Reshaping a nanobody against the sulfurtransferase TusA

The nanobody in this example covers a patch of the sulfurtransferase TusA formed by a short loop and neighbouring helices. The loop presents a serine, a cysteine and a proline, while the helices offer hydrophobic side chains alongside an aspartate, an arginine and another serine.

Target sequence: MSMQVAKTLDLKGLSCPLPIVKTAQAIKELASGQLIEALATDPGSVADFNAWCRSTGNELVEQTEQDGVFRFVIRKK

Starting nanobody: QVQLVESGGGLVQTGGSLRLSCAASGRTDDIFTVGWFRQAPGKEREFVSSILWTLGLTFYANSVKGRFTISRDNAKNTVYLQMNSLKAEDTAVYYCAARSLGDGSVVLGKYYEYWGQGTQVTVSS

Predicted starting complex, target first:
């Protein structure tokens, strides 16, 4: 079952911590419980997104990697 | 250049609290991120928490989530680490670190350019 995301961010090619900055800006536009998808290529994004989600209470519901692209699906609390 | 001075360390009982301070001086408008790291005897330095200086976004290691809070006082160029519910495993030298904008994860110490002297935190039963 594919998850229905409200917004997808193309953050490929951006260096840490910019993927987090962009995601934090965009998630403000969402309502509680909605999903945002972030696609990043900097491998430091894995640690940054996990630490940021711990800080905000936003739920990291999916984290996958394929062909050097890291995919994060985050539920706004 | 940026200078960082930690304070607030000490001896505290398990379950107690301490607040660490990191005072920044010099070219503080170059700071993008401030982080707290810690190193226990015989262990590698580990990430504790970080904050984006202007944007206020915060990051926490799993081991301290819910117990530690990082914050910044913009008026004083000072970052705080409020440490609650302290455990024996929190015993370490705590270092404040800062970095400018650049490539690299905010949870990895190798990307931090400026380091304080460290302040000892000892948690006893």
């Amino acid at each position: 079952m594919s998850m229905q995301v409200a917004k997808t961010l193309d953050l490929k090619g951006l260096s840490c911590p910019l993927p987090i900055v962009k995601t934090a800006q965009a998630i403000k536009e969402l309502a509680s419980g909605q999903l945002i998808e972030a696609l990043a290529t900097d491998p430091g994004s894995v640690a940054d997104f996990n630490a940021w989600c711990r800080s905000t209470g936003n739920e990291l519901v999916e984290q996958t990697e394929q062909d050097g692209v890291f995919r994060f699906v985050i539920r706004k609390k | 250049q940026v200078q960082l001075v930690e304070s607030g360390g000490g001896l505290v009982q398990t379950g107690g609290s301490l607040r660490l301070s990191c005072a920044a001086s010099g070219r503080t408008d170059d700071i993008f991120t401030v982080g707290w790291f810690r190193q226990a005897p015989g262990k590698e330095r580990e990430f504790v928490s970080s904050i984006l200086w202007t944007l206020g976004l915060t990051f926490y290691a799993n081991s301290v989530k819910g117990r530690f809070t990082i914050s910044r006082d913009n008026a004083k160029n000072t970052v705080y680490l409020q440490m609650n519910s302290l455990k024996a495993e929190d015993t370490a030298v705590y270092y404040c670190a800062a970095r400018s904008l650049g490539d690299g994860s905010v949870v990895l110490g190798k990307y931090y350019e400026y380091w304080g002297q460290g302040t000892q935190v000892t948690v006893s039963s």

All structures and binding changes described here are computed predictions, with no laboratory measurement behind them. Residues are numbered sequentially along each chain, without an antibody numbering scheme. Each variant carries one or more swaps in the binder and is compared with the incumbent, the best design so far, from which it is made.

We begin with G56D, in CDR2, where the glycine has no lasting contact with the target. The G56D variant's predicted grip is about as tight as before, so the starting design remains the incumbent. The aspartate finds no stable partner either, which probably explains why the added charge matters so little.

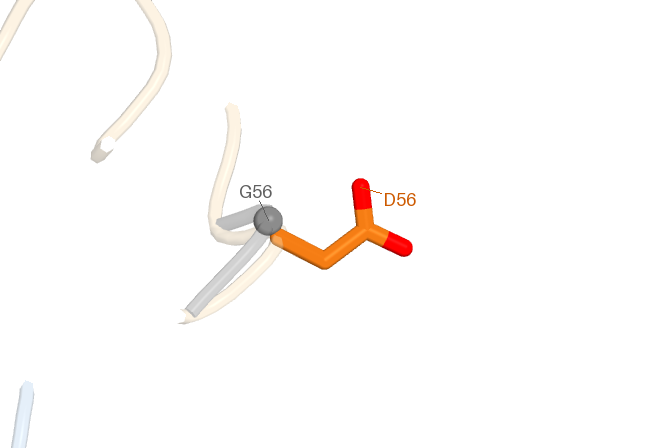
The G56D site, with no target residue near enough to draw; close-ups show the old side chain in gray, the new one in orange and target residues in blue. Dashes in these pictures mark polar contacts in a single prediction; the text goes by what most predictions agree on, which may be fewer bonds.

L55Y replaces a CDR2 leucine that rests against target V21. Predicted affinity after L55Y stands above that of the incumbent, and the swap is kept. The tyrosine still lies on V21, and binder L52 now meets target P17. The broad ring may cover the valine better and help the neighbouring loop residues settle.

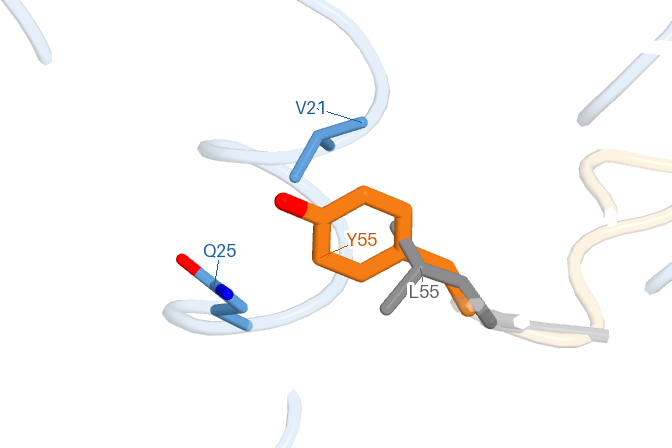
L55Y beside target V21 and Q25.

In CDR3, V106 sits against target P17 while its backbone hydrogen-bonds to target D48. If we introduce V106Y, we see far looser predicted binding, and the valine stays. The variant cannot be placed reliably on the target, so its contacts are unknown. A plausible reading is that tyrosine is too large for a site where the backbone lies so close to the target.

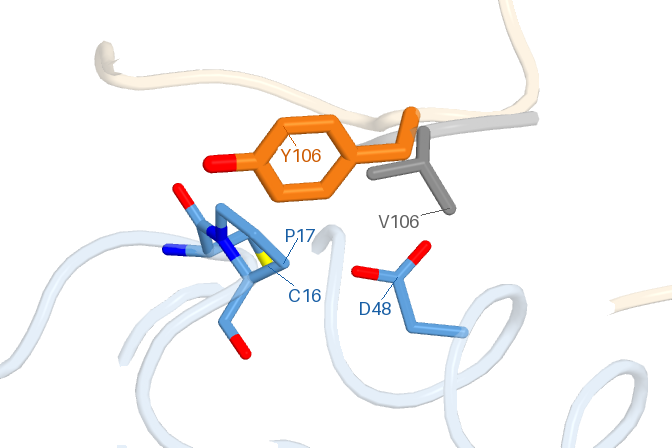
V106Y overlaid on the incumbent's pose, with target C16, P17 and D48.

F59M changes a CDR2 phenylalanine that touches target I20, A51 and W52. The prediction flags a large fall in affinity, and the swap is dropped. No dependable bound arrangement emerges. Methionine is also hydrophobic, but its thin, flexible chain probably cannot bridge these residues as a flat ring does.

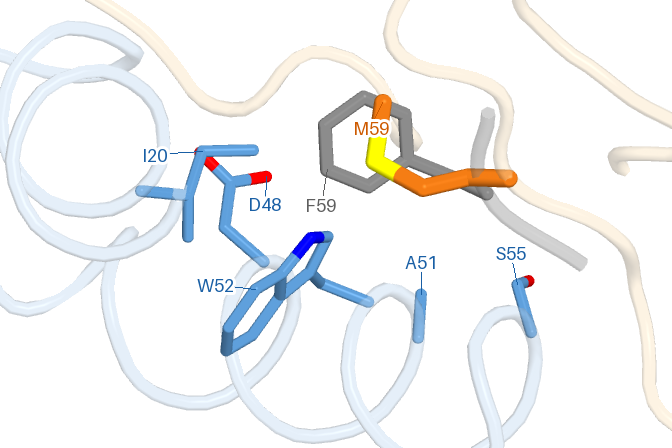
F59M among target I20, D48, A51, W52 and S55.

W53L+D103Y alters a CDR2 tryptophan with no persistent target contact and a CDR3 aspartate that touches and hydrogen-bonds to target S15. Predicted binding goes up, and both swaps are carried forward. L53 also lacks a steady partner, while Y103 only grazes target S15, C16 and P17. These contacts do not explain the gain, and neither swap can be credited alone.

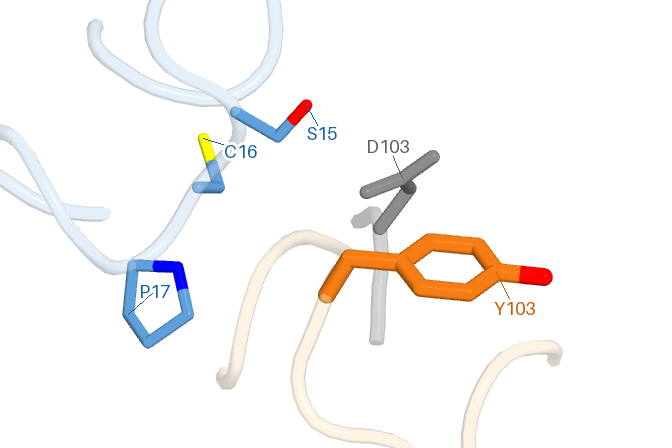
D103Y beside target S15, C16 and P17.

R99M removes a CDR3 arginine that only brushes target P17. This variant's modelled grip is far looser than before, so the arginine is retained. Methionine makes no lasting target contact, and the backbone hydrogen bond between binder Y60 and target A51 disappears. That change elsewhere suggests that R99 supports the binder's shape or orientation.

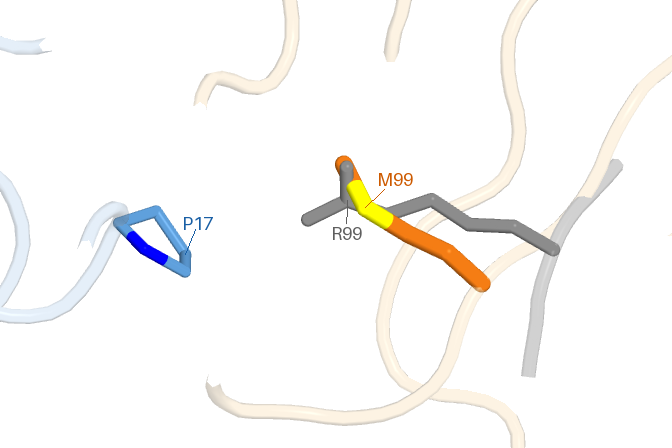
R99M with target P17.

G102V adds a branched side chain to a CDR3 position in glancing contact with target C16 and P17. Computed affinity stands about level with that of the incumbent, which keeps its place. Valine touches the same residues just as lightly, so the position seems to have spare room.

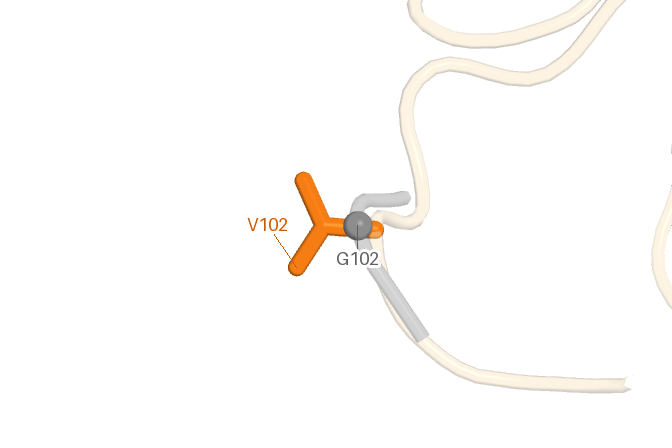
The G102V site, with no target residue close enough to draw.

Binder G104 forms a backbone-to-backbone hydrogen bond with target C16. If we introduce G104M, the expected binding is far looser, and the glycine stays. The variant has no trustworthy placement on the target. Glycine can adopt backbone angles and approach distances that other residues cannot, and either property may be needed for this bond.

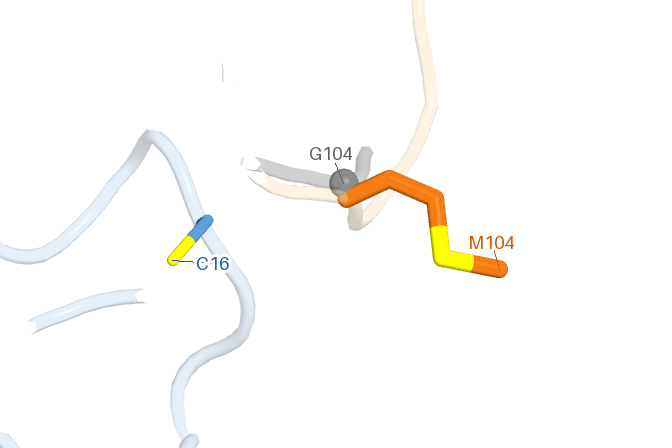
G104M beside target C16.

L57I+Y103I changes a CDR2 leucine lying on target V21 and A24, together with the tyrosine that skims the target loop from S15 to P17. Predicted affinity registers as essentially flat, and the incumbent is unchanged. I57 keeps both of leucine's partners, while I103 just reaches target C16. Binder F59 gains contact with target D48, but binder F32 and V107 lose their packing against target P17 and A47, respectively. Isoleucine appears to be a fair substitute at 57, although the two swaps could offset each other.

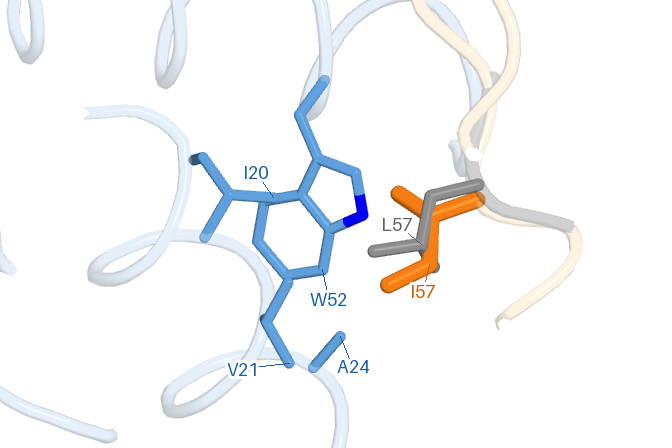
L57I with target I20, V21, A24 and W52.

S105D replaces a CDR3 serine that nestles against target G44 and hydrogen-bonds to target D48. Predicted binding goes down sharply, and the swap is discarded. There is no reliable complex to inspect, but aspartate would put a larger, negatively charged group beside the acidic D48. Repulsion and crowding are both likely.

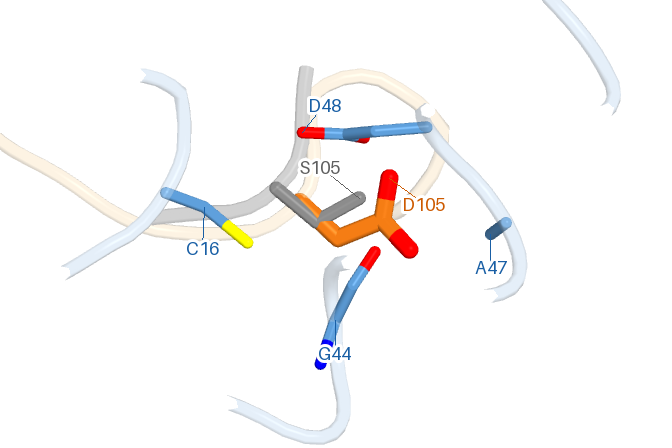
S105D overlaid on the incumbent's pose, with target C16, G44, A47 and D48.

Y55G+Y103R exchanges two tyrosines, the first resting on target V21 and the second lightly touching the target loop. The variant's predicted grip is far looser than before, and both tyrosines stay. G55 has no stable contact, and R103 only grazes target C16. The hydrogen bonds also rearrange: binder T58 loses one to target S55, and binder Y60 and G104 lose their backbone bonds to target A51 and C16. New ones join binder Y60 to target S55 and binder K65 to the backbone of target R54. Uncovering V21 may let the binder shift, though the arginine could contribute too.

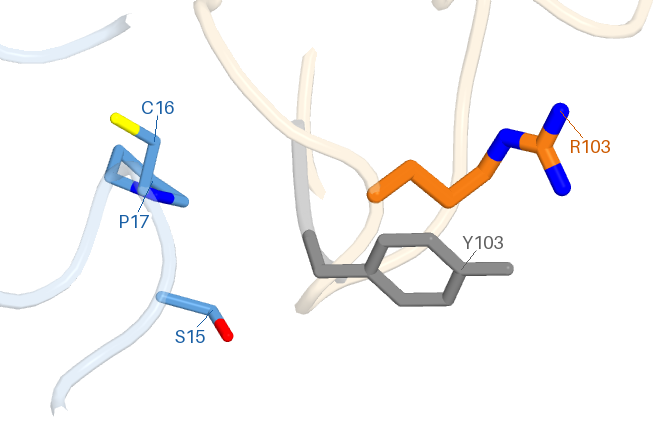
Y103R beside target S15, C16 and P17.

Y55R+G102A again changes the tyrosine on target V21, this time with the glycine at the edge of target C16 and P17. Modelled affinity stands far below that of the incumbent, and the pair is dropped. The variant's position on the target is uncertain. Since 102 has already accepted valine, the likelier cause is the charged arginine facing hydrophobic V21.

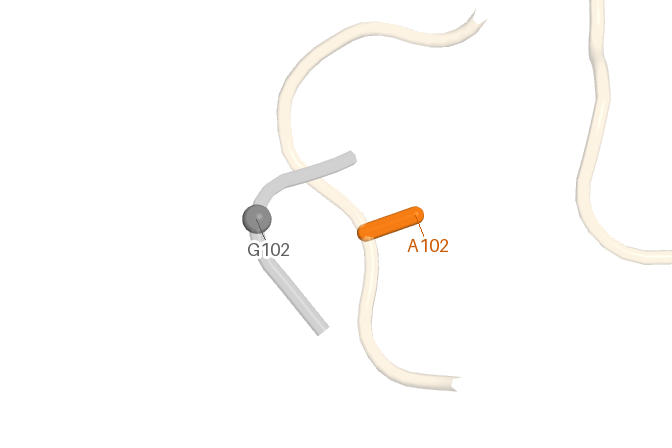
G102A overlaid on the incumbent's pose, with no target residue near enough to draw.

Binder Y55 and L57 both cover target V21, and L57 also reaches target A24. If we introduce Y55M+L57G, we see far looser computed binding, so neither swap is kept. No reliable pose is found. Losing a ring and an entire leucine side chain probably leaves this hydrophobic patch poorly covered, but the two effects cannot be separated.

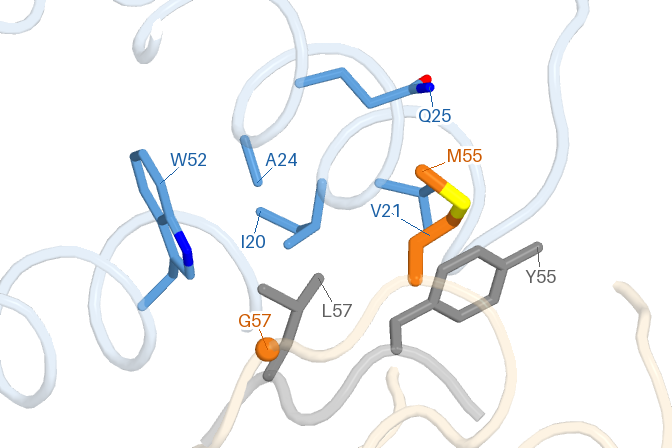
Y55M+L57G with target I20, V21, A24, Q25 and W52.

F32Q+R99Q puts glutamine in place of a CDR1 phenylalanine pressed against target P17 and the arginine that brushes the same proline. The prediction flags lower affinity, and the incumbent stands. Q32 still contacts P17, Q99 has no steady partner, and binder L108 gains contact with target A47. The backbone bond from binder Y60 to target A51 is lost, as it is with R99M. This points toward the missing arginine without clearing F32Q.

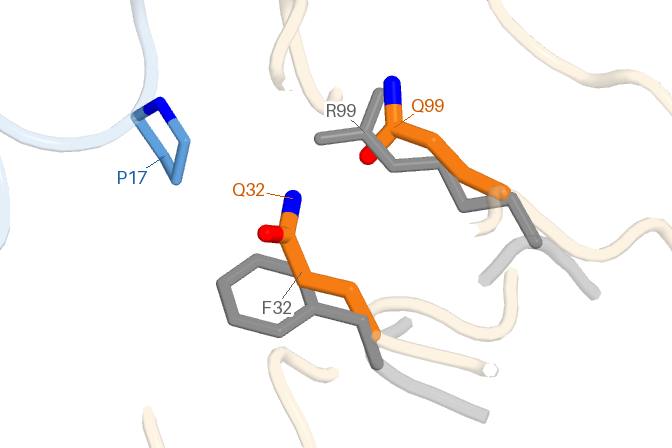
F32Q+R99Q around target P17.

L57W enlarges the leucine that lies across target V21 and A24. Expected binding goes down steeply, and leucine is retained. The variant cannot be positioned with confidence. Given the apparent tolerance for isoleucine, the site probably suits a medium aliphatic side chain and lacks room for tryptophan.

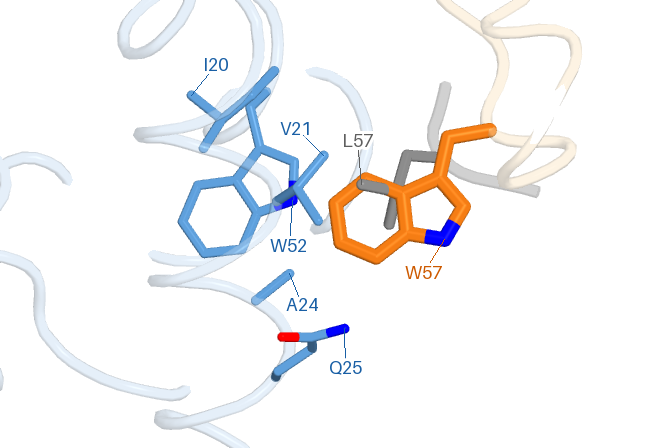
L57W with target I20, V21, A24, Q25 and W52.

S105A removes only the hydroxyl from the serine that touches target G44 and bonds to target D48. The variant's modelled grip is far looser than before, so serine stays. Alanine still meets G44 but cannot form the side-chain hydrogen bond. D48 gains packing from binder F59 and a bond from the backbone of binder V107, which evidently do not compensate. Together with S105D, this suggests a need for a small hydrogen-bond donor.

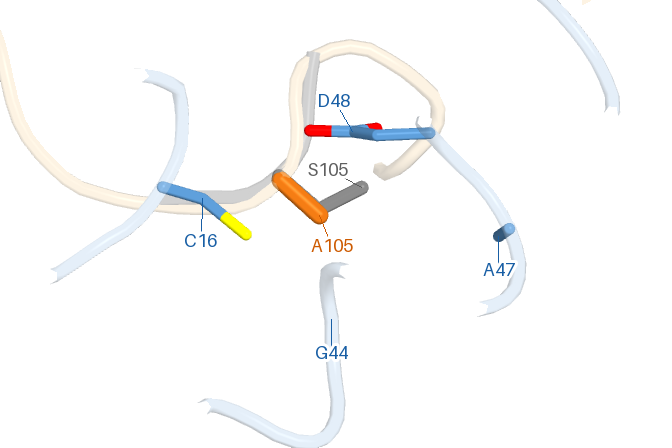
S105A with target C16, G44, A47 and D48.

T58L+G102K changes a CDR2 threonine that hydrogen-bonds to target S55 through both backbone and side chain, and the glycine that skims target C16 and P17. Predicted affinity stands above that of the incumbent, and both swaps are adopted. L58 keeps only the backbone bond, K102 remains in light contact with C16 and P17, and binder Y103 now settles against target S15. The threonine hydroxyl seems dispensable. Better seating of CDR3 may account for the gain, but which swap produces it is unresolved.

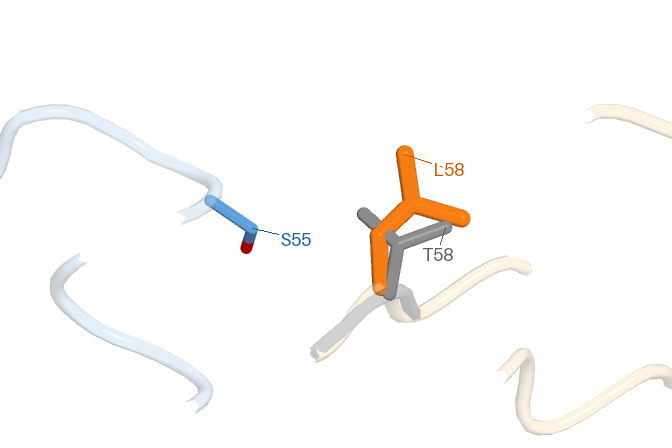
T58L beside target S55.

Binder L58 now holds target S55 through its backbone, while R99 still brushes target P17. If we introduce L58Q+R99S, predicted binding is looser, and the pair is not kept. Q58 preserves the backbone bond, S99 has no lasting contact, and binder Y103 loses its packing against target S15. An indirect role for the arginine would again fit, although the glutamine may share responsibility.

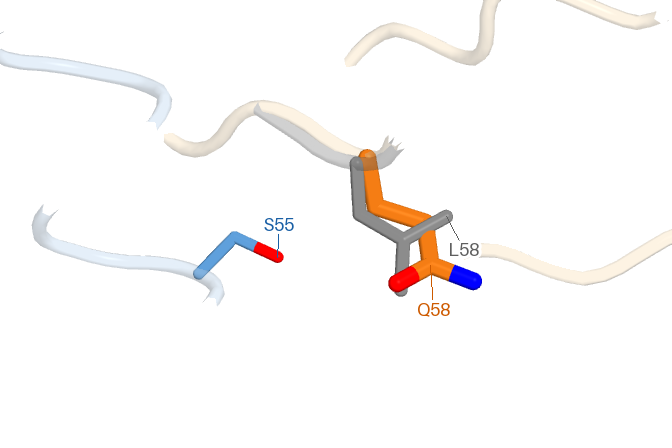
L58Q beside target S55.

The best design overall is therefore W53L+L55Y+T58L+G102K+D103Y. It has a confidently modelled interface and is predicted to bind far better than the starting nanobody.

Final sequence: QVQLVESGGGLVQTGGSLRLSCAASGRTDDIFTVGWFRQAPGKEREFVSSILLTYGLLFYANSVKGRFTISRDNAKNTVYLQMNSLKAEDTAVYYCAARSLKYGSVVLGKYYEYWGQGTQVTVSS

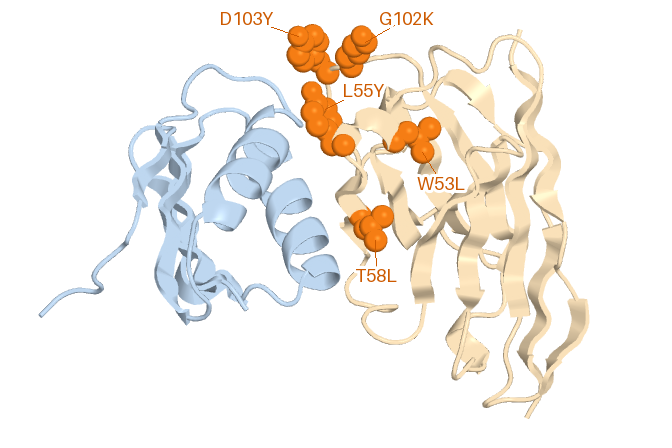
The whole final complex, with the target in pale blue, the binder in pale orange and the side chains that differ from the start as orange spheres.

Against this face of TusA, the predictions favor a binder that covers the helices with well-fitted hydrophobic side chains from CDR2. That means phenylalanine at 59 against target I20, A51 and W52, tyrosine at 55 over target V21, and leucine or perhaps isoleucine at 57 near target V21 and A24. Beside them, the backbones of binder residues 58 and 60 hydrogen-bond to target S55, A51 and R54, and binder framework residues N62 and K65, which remain untested, lie against R54.

In CDR3 the predictions favor small residues at the closest approach: glycine at 104 for the backbone bond to target C16, serine at 105 to donate a hydrogen bond to target D48, and valine at 106 against target P17, which binder F32 and L52 also cover. They favor keeping arginine at 99 despite its slight contact, since every variant lacking it fares worse. Binder positions 56, 58, 102 and 103 appear to allow more variety. The changes to avoid are added bulk at 57, 104 or 106, a negative charge or missing hydroxyl at 105, loss of the ring at 59, and probably any swap that strips or charges the cover over target V21.